# Nanobody substitutions against a PCI domain-containing protein

Target, a PCI domain-containing protein from leotiomyceta: MEQIKALNALEPFLALTKSATSPRAVIDLITRATAAPGTYIFTELLLTPQIQALSTGTPEQAAYLTLLEIFSYGTYIDYTSNPSLPTLSPAQTLKLRQLSFLTLAKILPT

Starting nanobody, numbered sequentially along the chain: DVQLQESGGGLVQAGGSLRLSCAASGSSINNYSVGWWRQAPGKEREFVARIPLAGIQLLADSVKGRFTISIDSAENTLALQMNRLKPEDTAVYYCFARNSDHYWGQGTQVTVSS

This is the structural model for those sequences.
């Protein structure tokens, strides 16, 4: 039931993102969701219209979209390979390292 | 710099299909996060589908199961296959590409009659 717990932890951020009216609010929600305890699956957040709209915005806005993509299906190496991405908090860094370990474990047998 | 040219729009009856194509020139399409956006009359432009550089295909909830997005690297084109079209899909469809800058096509009209 880890997936159900992860979806529940993301729910407040989903609700706030769907009501967000500015790119700054959306960027803040990305930062908070990726730092929050218990959030590990970000795909539903990533697919919201408000998050996807960042791709048509400023380079900073697109960088936060890329950051959420890395948390959704990338690794810590993807983050460190792109110096234009926002600086991570310690909580975000720990979470991305944890997610990266799980991702690499899935691809190592191949 | 990439230049984008859409084609394949037109008039189709509800339940029908269309395939949109976006030809890229000046650069390889594989160097960009690419996708499709649409704008219906009186509405804001909305996300339809994307292929980010990480290789995952993303589709808006309103089109999941009906639309598919693909790249043909040999032809340097992005495609949108639209099945089971609804009048609500009526819009101008725009090809979009992004790296540090963003690029739009001029758009192609899709009209779905009931």
């Amino acid at each position: 039931m880890e997936q159900i717990k992860a979806l529940n932890a993301l729910e407040p951020f989903l609700a706030l993102t769907k009501s967000a009216t500015s790119p700054r609010a959306v960027i803040d929600l990305i930062t908070r969701a990726t730092a929050a305890p218990g959030t590990y699956i970000f795909t539903e957040l990533l697919l919201t219209p408000q998050i996807q709209a960042l791709s048509t915005g400023t380079p900073e806005q697109a960088a936060y979209l890329t950051l959420l993509e890395i948390f959704s299906y990338g690794t810590y190496i993807d983050y460190t390979s792109n110096p234009s991405l926002p600086t991570l908090s310690p909580a975000q860094t720990l979470k991305l390292r944890q997610l990266s370990f799980l991702t690499l474990a899935k691809i190592l047998p191949t | 710099d990439v230049q984008l040219q859409e084609s394949g729009g037109g008039l189709v009856q509800a339940g029908g299909s269309l395939r949109l194509s976006c030809a890229a020139s000046g650069s390889s399409i594989n160097n960009y996060s690419v996708g499709w956006w649409r704008q219906a009359p009186g509405k804001e432009r909305e996300f339809v589908a994307r292929i980010p550089l990480a290789g995952i295909q993303l589709l808006a909830d309103s089109v999941k199961g009906r639309f598919t997005i693909s790249i043909d690297s040999a032809e340097n084109t992005l495609a949108l296959q639209m099945n089971r079209l609804k009048p609500e899909d009526t819009a101008v469809y725009y090809c979009f590409a992004r790296n540090s800058d963003h690029y739009w096509g001029q758009g192609t009209q899709v009209t779905v009659s009931s």

All structures and outcomes here are model predictions, so experiments could show something different.

## Round 1: L59→F

The nanobody's L59, in CDR2, only grazes target L47. With phenylalanine there, the variant comes out behind the starting design in the prediction. F59 makes the same marginal contact, so the interface offers no clear explanation.

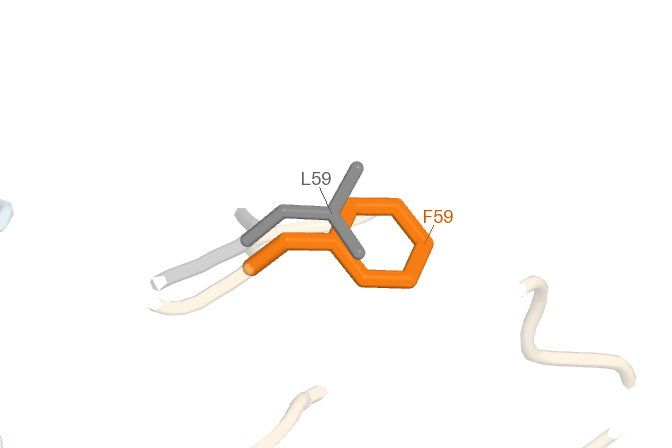
L59→F, with no target residue near enough to draw; close-ups show old side chains in gray, new ones in orange and target residues in blue. Each close-up shows one of several predicted models, with close polar atoms joined by dashes; some don't hold up in repeat predictions, and the text doesn't count them.

## Round 2: H102→A

H102, in the nanobody's CDR3, brushes target T56 and G57. Alanine is favored by the calculation, and this variant becomes the current lead. A102 has no lasting contact with the target, so the gain may come from removing a bulky polar group that contributes little.

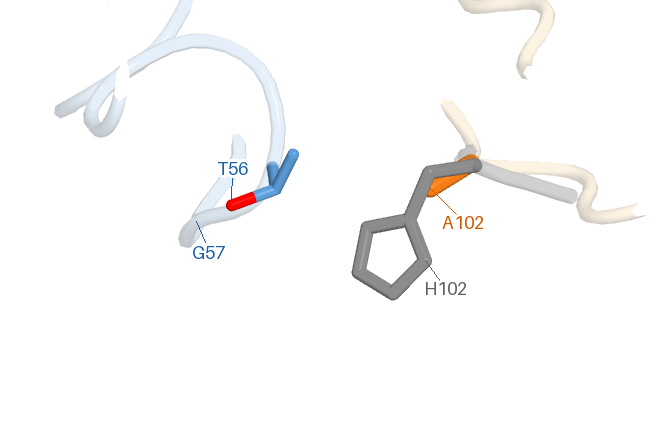
H102→A beside target T56 and G57.

## Round 3: P52→A

CDR2 residue P52 rests against target E69. The substitution is predicted to weaken binding and is dropped. A52 lies against target Y73 instead, while nanobody L53 picks up target I70. Perhaps the loop settles less well here without proline's rigid ring.

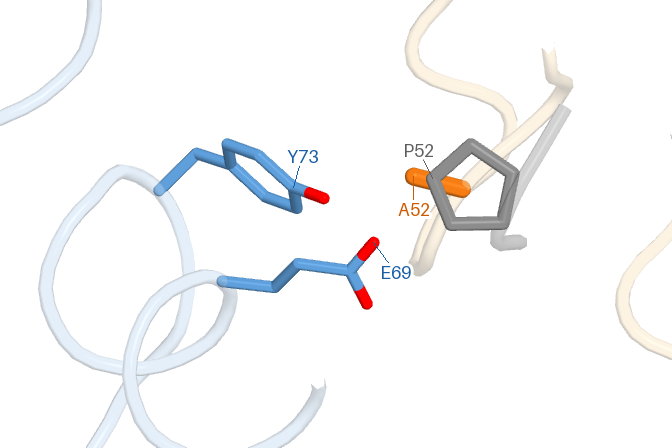
P52→A with target E69 and Y73.

## Round 4: R50→L, P52→I, I56→T, L59→V

All four positions are in CDR2. R50 hydrogen-bonds to target Q52 and forms a salt bridge with target E69, while P52, I56 and L59 meet target E69, Y73 and, faintly, L47, respectively.

The result is a large predicted loss, and the nanobody can no longer be placed reliably. Removing R50's polar contacts is a plausible cause, but this round cannot separate the substitutions.

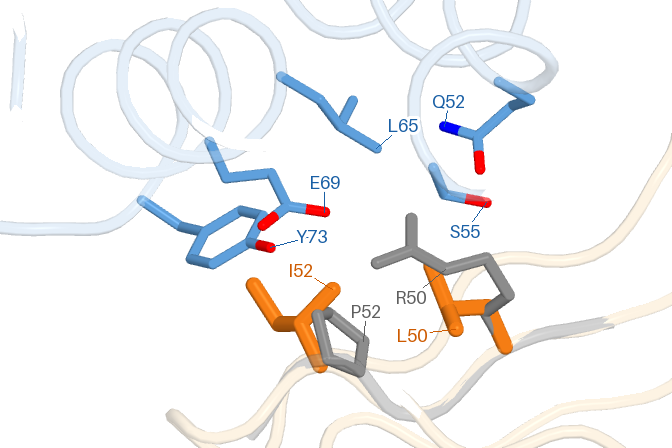
R50→L and P52→I overlaid on the earlier design's pose, with target Q52, S55, L65, E69 and Y73.

## Round 5: N30→S, A54→K, G55→R, L59→F

Nanobody N30 in CDR1 and A54 and G55 in CDR2 have no stable target contacts, and L59 skims target L47. The combination comes out ahead in the prediction, so all four carry forward in the current lead.

K54 now lies against target Y73 and forms a salt bridge with target D78. S30 and R55 make no lasting contact, and F59 still skims L47. Lysine suits this patch, with a hydrocarbon stem for the ring and a positive tip for the acid, though its contribution is not isolated.

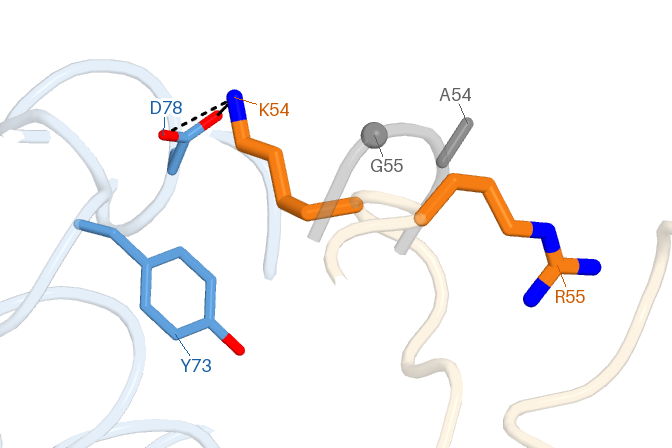
A54→K and G55→R with target Y73 and D78.

## Round 6: S28→T, S30→D, R55→G, Q57→T

None of these nanobody residues, two in CDR1 and two in CDR2, touches the target consistently. Predicted binding is sharply reduced, and the current lead stays.

G55 grazes target Y73, the other three make no stable contact, and nanobody K54 loses its contact with Y73. A looser loop or less positive charge facing an acidic patch could be responsible, but no single substitution can be blamed.

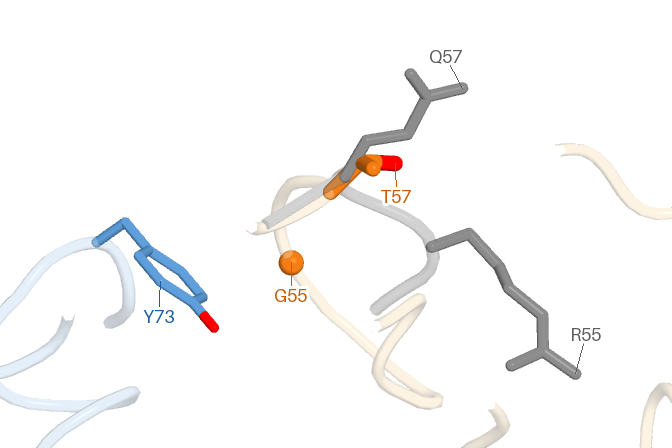
R55→G and Q57→T near target Y73, with the old nanobody overlaid on the new pose.

## Round 7: P52→N

In the current lead, nanobody P52 sits only lightly against target E69 and Y73. Asparagine is strongly disfavored by the calculation. N52 hydrogen-bonds to Y73, but nanobody K54 loses its hold on that ring. The new bond may not repay the cost of taking a polar amide out of water.

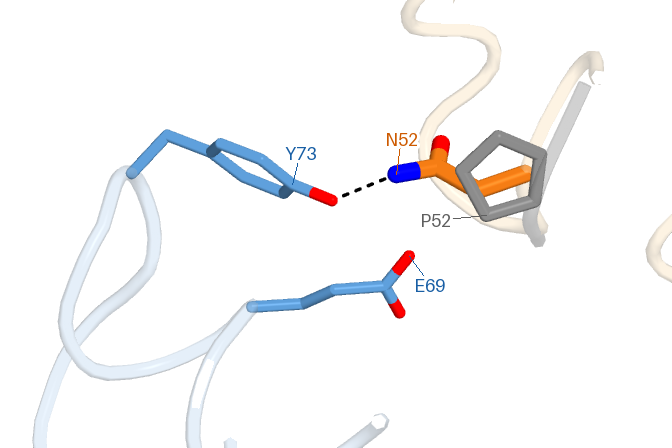
P52→N with target E69 and Y73.

## Round 8: R50→L, P52→V, I56→W, F59→D

In CDR2, R50 holds target Q52 and E69, P52 brushes E69 and Y73, I56 leans on Y73, and F59 grazes L47. This set falls far behind in the prediction.

L50 retains only a faint contact with Q52. V52 meets E69 and Y73, W56 stays on Y73, and D59 grazes L47. Nanobody F47 gains target L47, and nanobody L53 gains E69 and I70. However, nanobody W37 loses target A53, and K54 loses Y73 and D78. The added packing apparently cannot make up for two missing salt bridges.

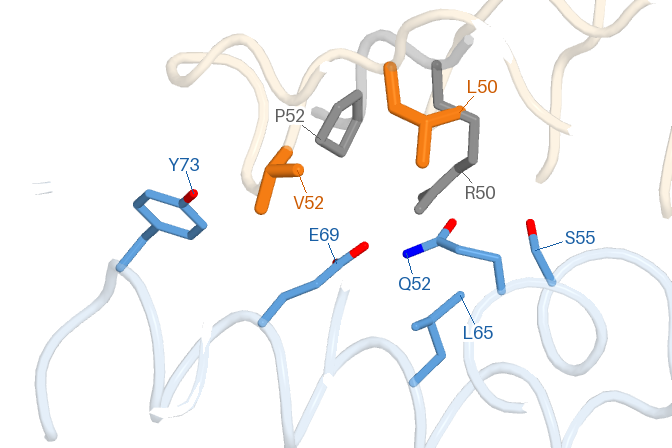
R50→L and P52→V with target Q52, S55, L65, E69 and Y73.

## Round 9: R50→L

Here nanobody R50, the partner of target Q52 and E69, changes alone. Leucine is predicted to weaken binding greatly, and no dependable binding position emerges. It can supply neither the hydrogen bond nor the charge, and this substitution could by itself account for the losses in rounds 4 and 8.

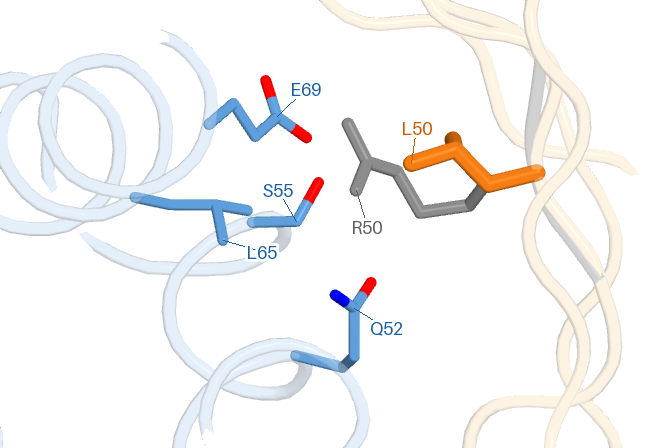
R50→L overlaid on the earlier design's pose, with target Q52, S55, L65 and E69.

## Round 10: R50→N

The same arginine, bonded to target Q52 and E69, becomes a short, neutral, polar residue. The predicted loss is again large.

N50 makes no stable target contact. Nanobody P52 and R98 settle against target Y73 and S55, respectively, while nanobody W37 loses target A53. Polarity alone seems insufficient, which suggests that arginine's reach and charge matter.

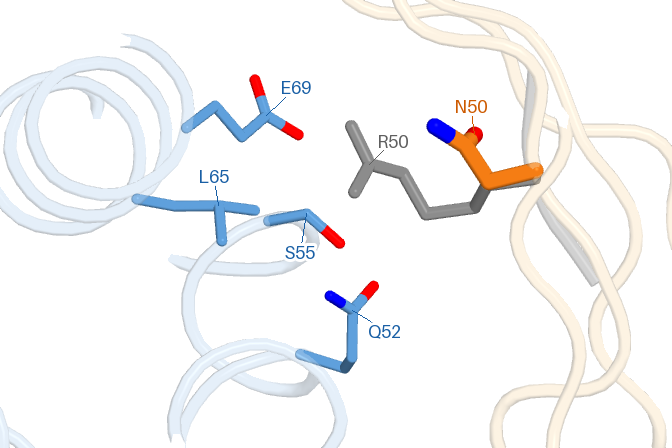
R50→N with target Q52, S55, L65 and E69.

## Round 11: I56→V

I56, in CDR2, leans on target Y73. With valine, predicted binding is essentially unchanged, and the current lead keeps isoleucine. V56 still reaches the ring, so the extra carbon appears dispensable.

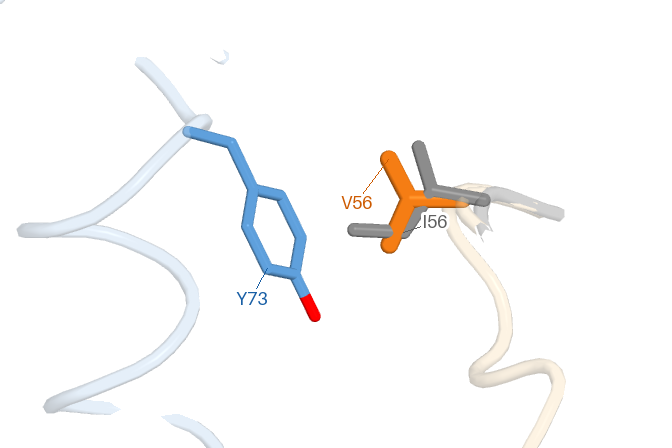
I56→V beside target Y73.

## Round 12: R98→H

CDR3 residue R98 hydrogen-bonds to the backbone of target S55 and G57 and lies against target A62. Histidine comes out far behind in the prediction, leaving the docking uncertain. Shorter and mostly neutral, it probably cannot reach and satisfy those backbone carbonyls as arginine does.

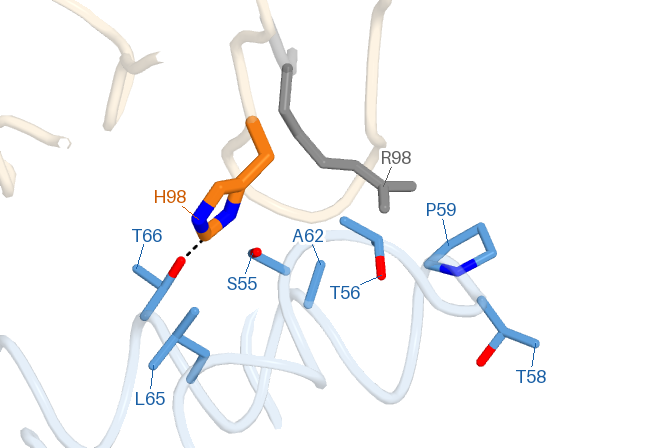
R98→H with target S55, T56, T58, P59, A62, L65 and T66.

## Round 13: P52→F

Nanobody P52, in light contact with target E69 and Y73, gives way to an aromatic ring. The calculation disfavors the substitution.

F52 presses against both residues, and nanobody L53 gains target I70 and Y73. Meanwhile, nanobody K54 loses Y73 and D78, and W37 loses target A53. The ring may be too bulky for the loop to sit comfortably.

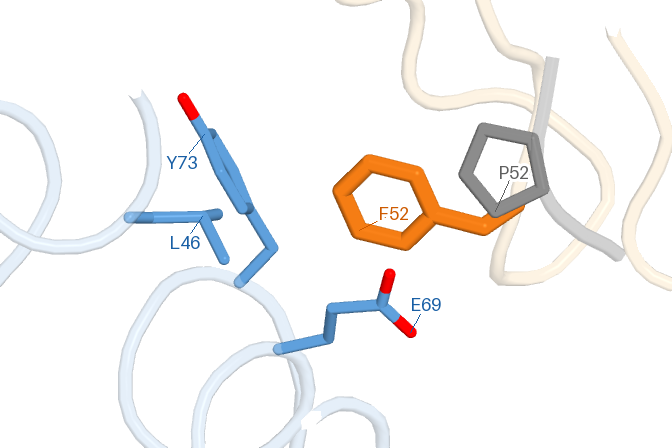
P52→F with target L46, E69 and Y73.

## Round 14: P52→A

The substitution from round 3 returns, now alongside S30, K54, R55 and F59, where P52 just brushes target E69 and Y73. Predicted binding is improved, and the variant becomes the current lead.

A52 rests on E69, and nanobody L53 spreads across target E69, I70 and Y73. K54 loses Y73 and D78, and W37 loses target A53, just as with phenylalanine, so those losses do not decide the outcome. A small side chain may let L53 settle in without crowding. The reversal from round 3 suggests that this benefit depends on one or more of the round 5 substitutions.

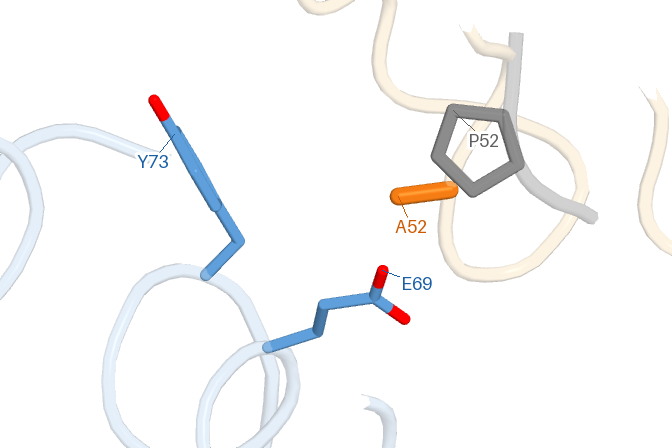
P52→A with target E69 and Y73.

## Round 15: Y32→N

Y32, in the nanobody's CDR1, has no lasting target contact. The calculation rates asparagine about equal, so tyrosine stays. N32 does not engage the target either, which fits the indifference.

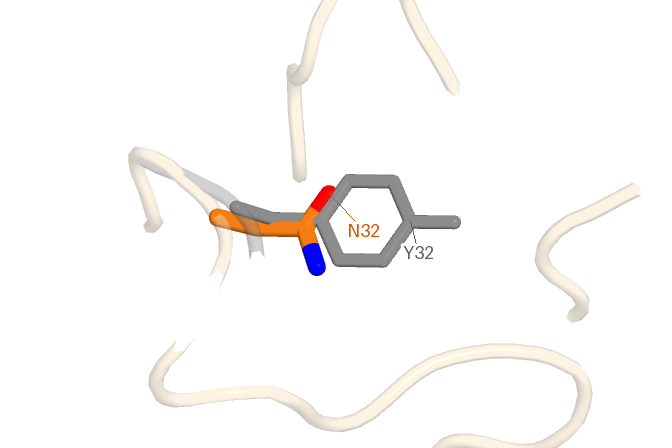
Y32→N, with no target residue close enough to draw.

## Round 16: R98→I

Nanobody R98 ties CDR3 to the backbone of target S55 and G57 and rests on A62. Isoleucine brings a large predicted loss, with no trustworthy placement on the target. Its side chain cannot donate hydrogen bonds, which, together with the histidine result, points to a need for a long donor.

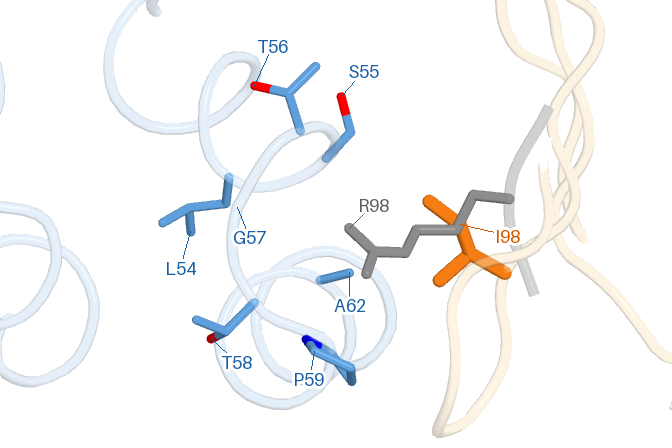
R98→I with target L54, S55, T56, G57, T58, P59 and A62.

## Round 17: I29→L

CDR1 residue I29 makes no stable contact with the target. Leucine leaves predicted binding about level and is not carried forward. L29 also stays clear of the target, as expected for a conservative swap outside the interface.

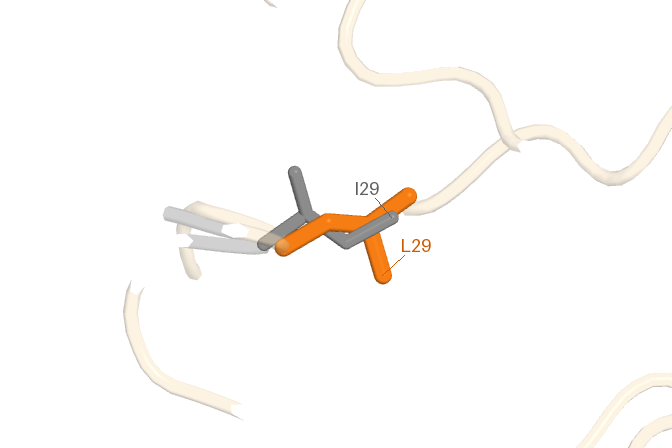
I29→L, with no target residue within drawing range.

## The final design and what this target wants

The best design is the one from round 14: DVQLQESGGGLVQAGGSLRLSCAASGSSISNYSVGWWRQAPGKEREFVARIALKRIQLFADSVKGRFTISIDSAENTLALQMNRLKPEDTAVYYCFARNSDAYWGQGTQVTVSS

It carries N30→S, P52→A, A54→K, G55→R, L59→F and H102→A. It comes out far ahead of the start in the prediction, with a confidently modelled interface in which nanobody R55 supplies the salt bridge to target D78.

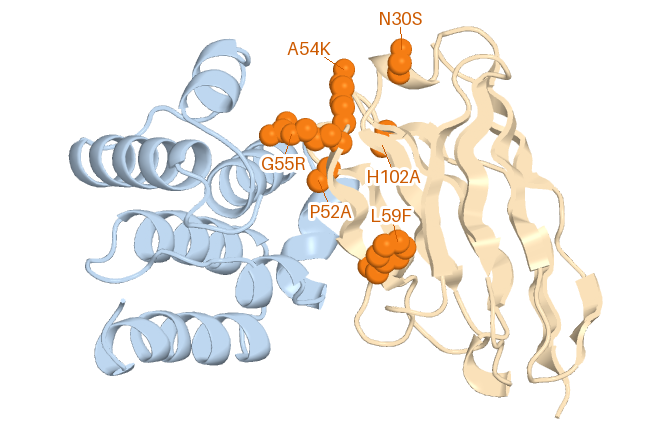
The final complex, with the target in pale blue, the nanobody in pale orange and side chains that differ from the start as orange spheres.

Above all, the predictions favor two nanobody arginines: R50 for target Q52 and E69, and R98 for the backbone of target S55 and G57. Every replacement tried at either position brings a large predicted loss.

Around target E69, I70 and Y73, the calculation favors nonpolar CDR2 side chains: L53, isoleucine or valine at 56, and alanine at 52 once the round 5 substitutions are present. A positive residue at 54 or 55 appears to suit target D78, though neither is tested alone.

Nanobody W37, F47, F96 and W104 provide aromatic packing across target Q52, S55 and T56, and L58 covers target L46, L47 and Y73, but none of these is varied. Alanine is favored over histidine at nanobody position 102, while 29 and 32 tolerate the substitutions tried.

The predictions argue against asparagine or phenylalanine at nanobody position 52, and most strongly against giving up either anchoring arginine for a shorter or hydrophobic side chain.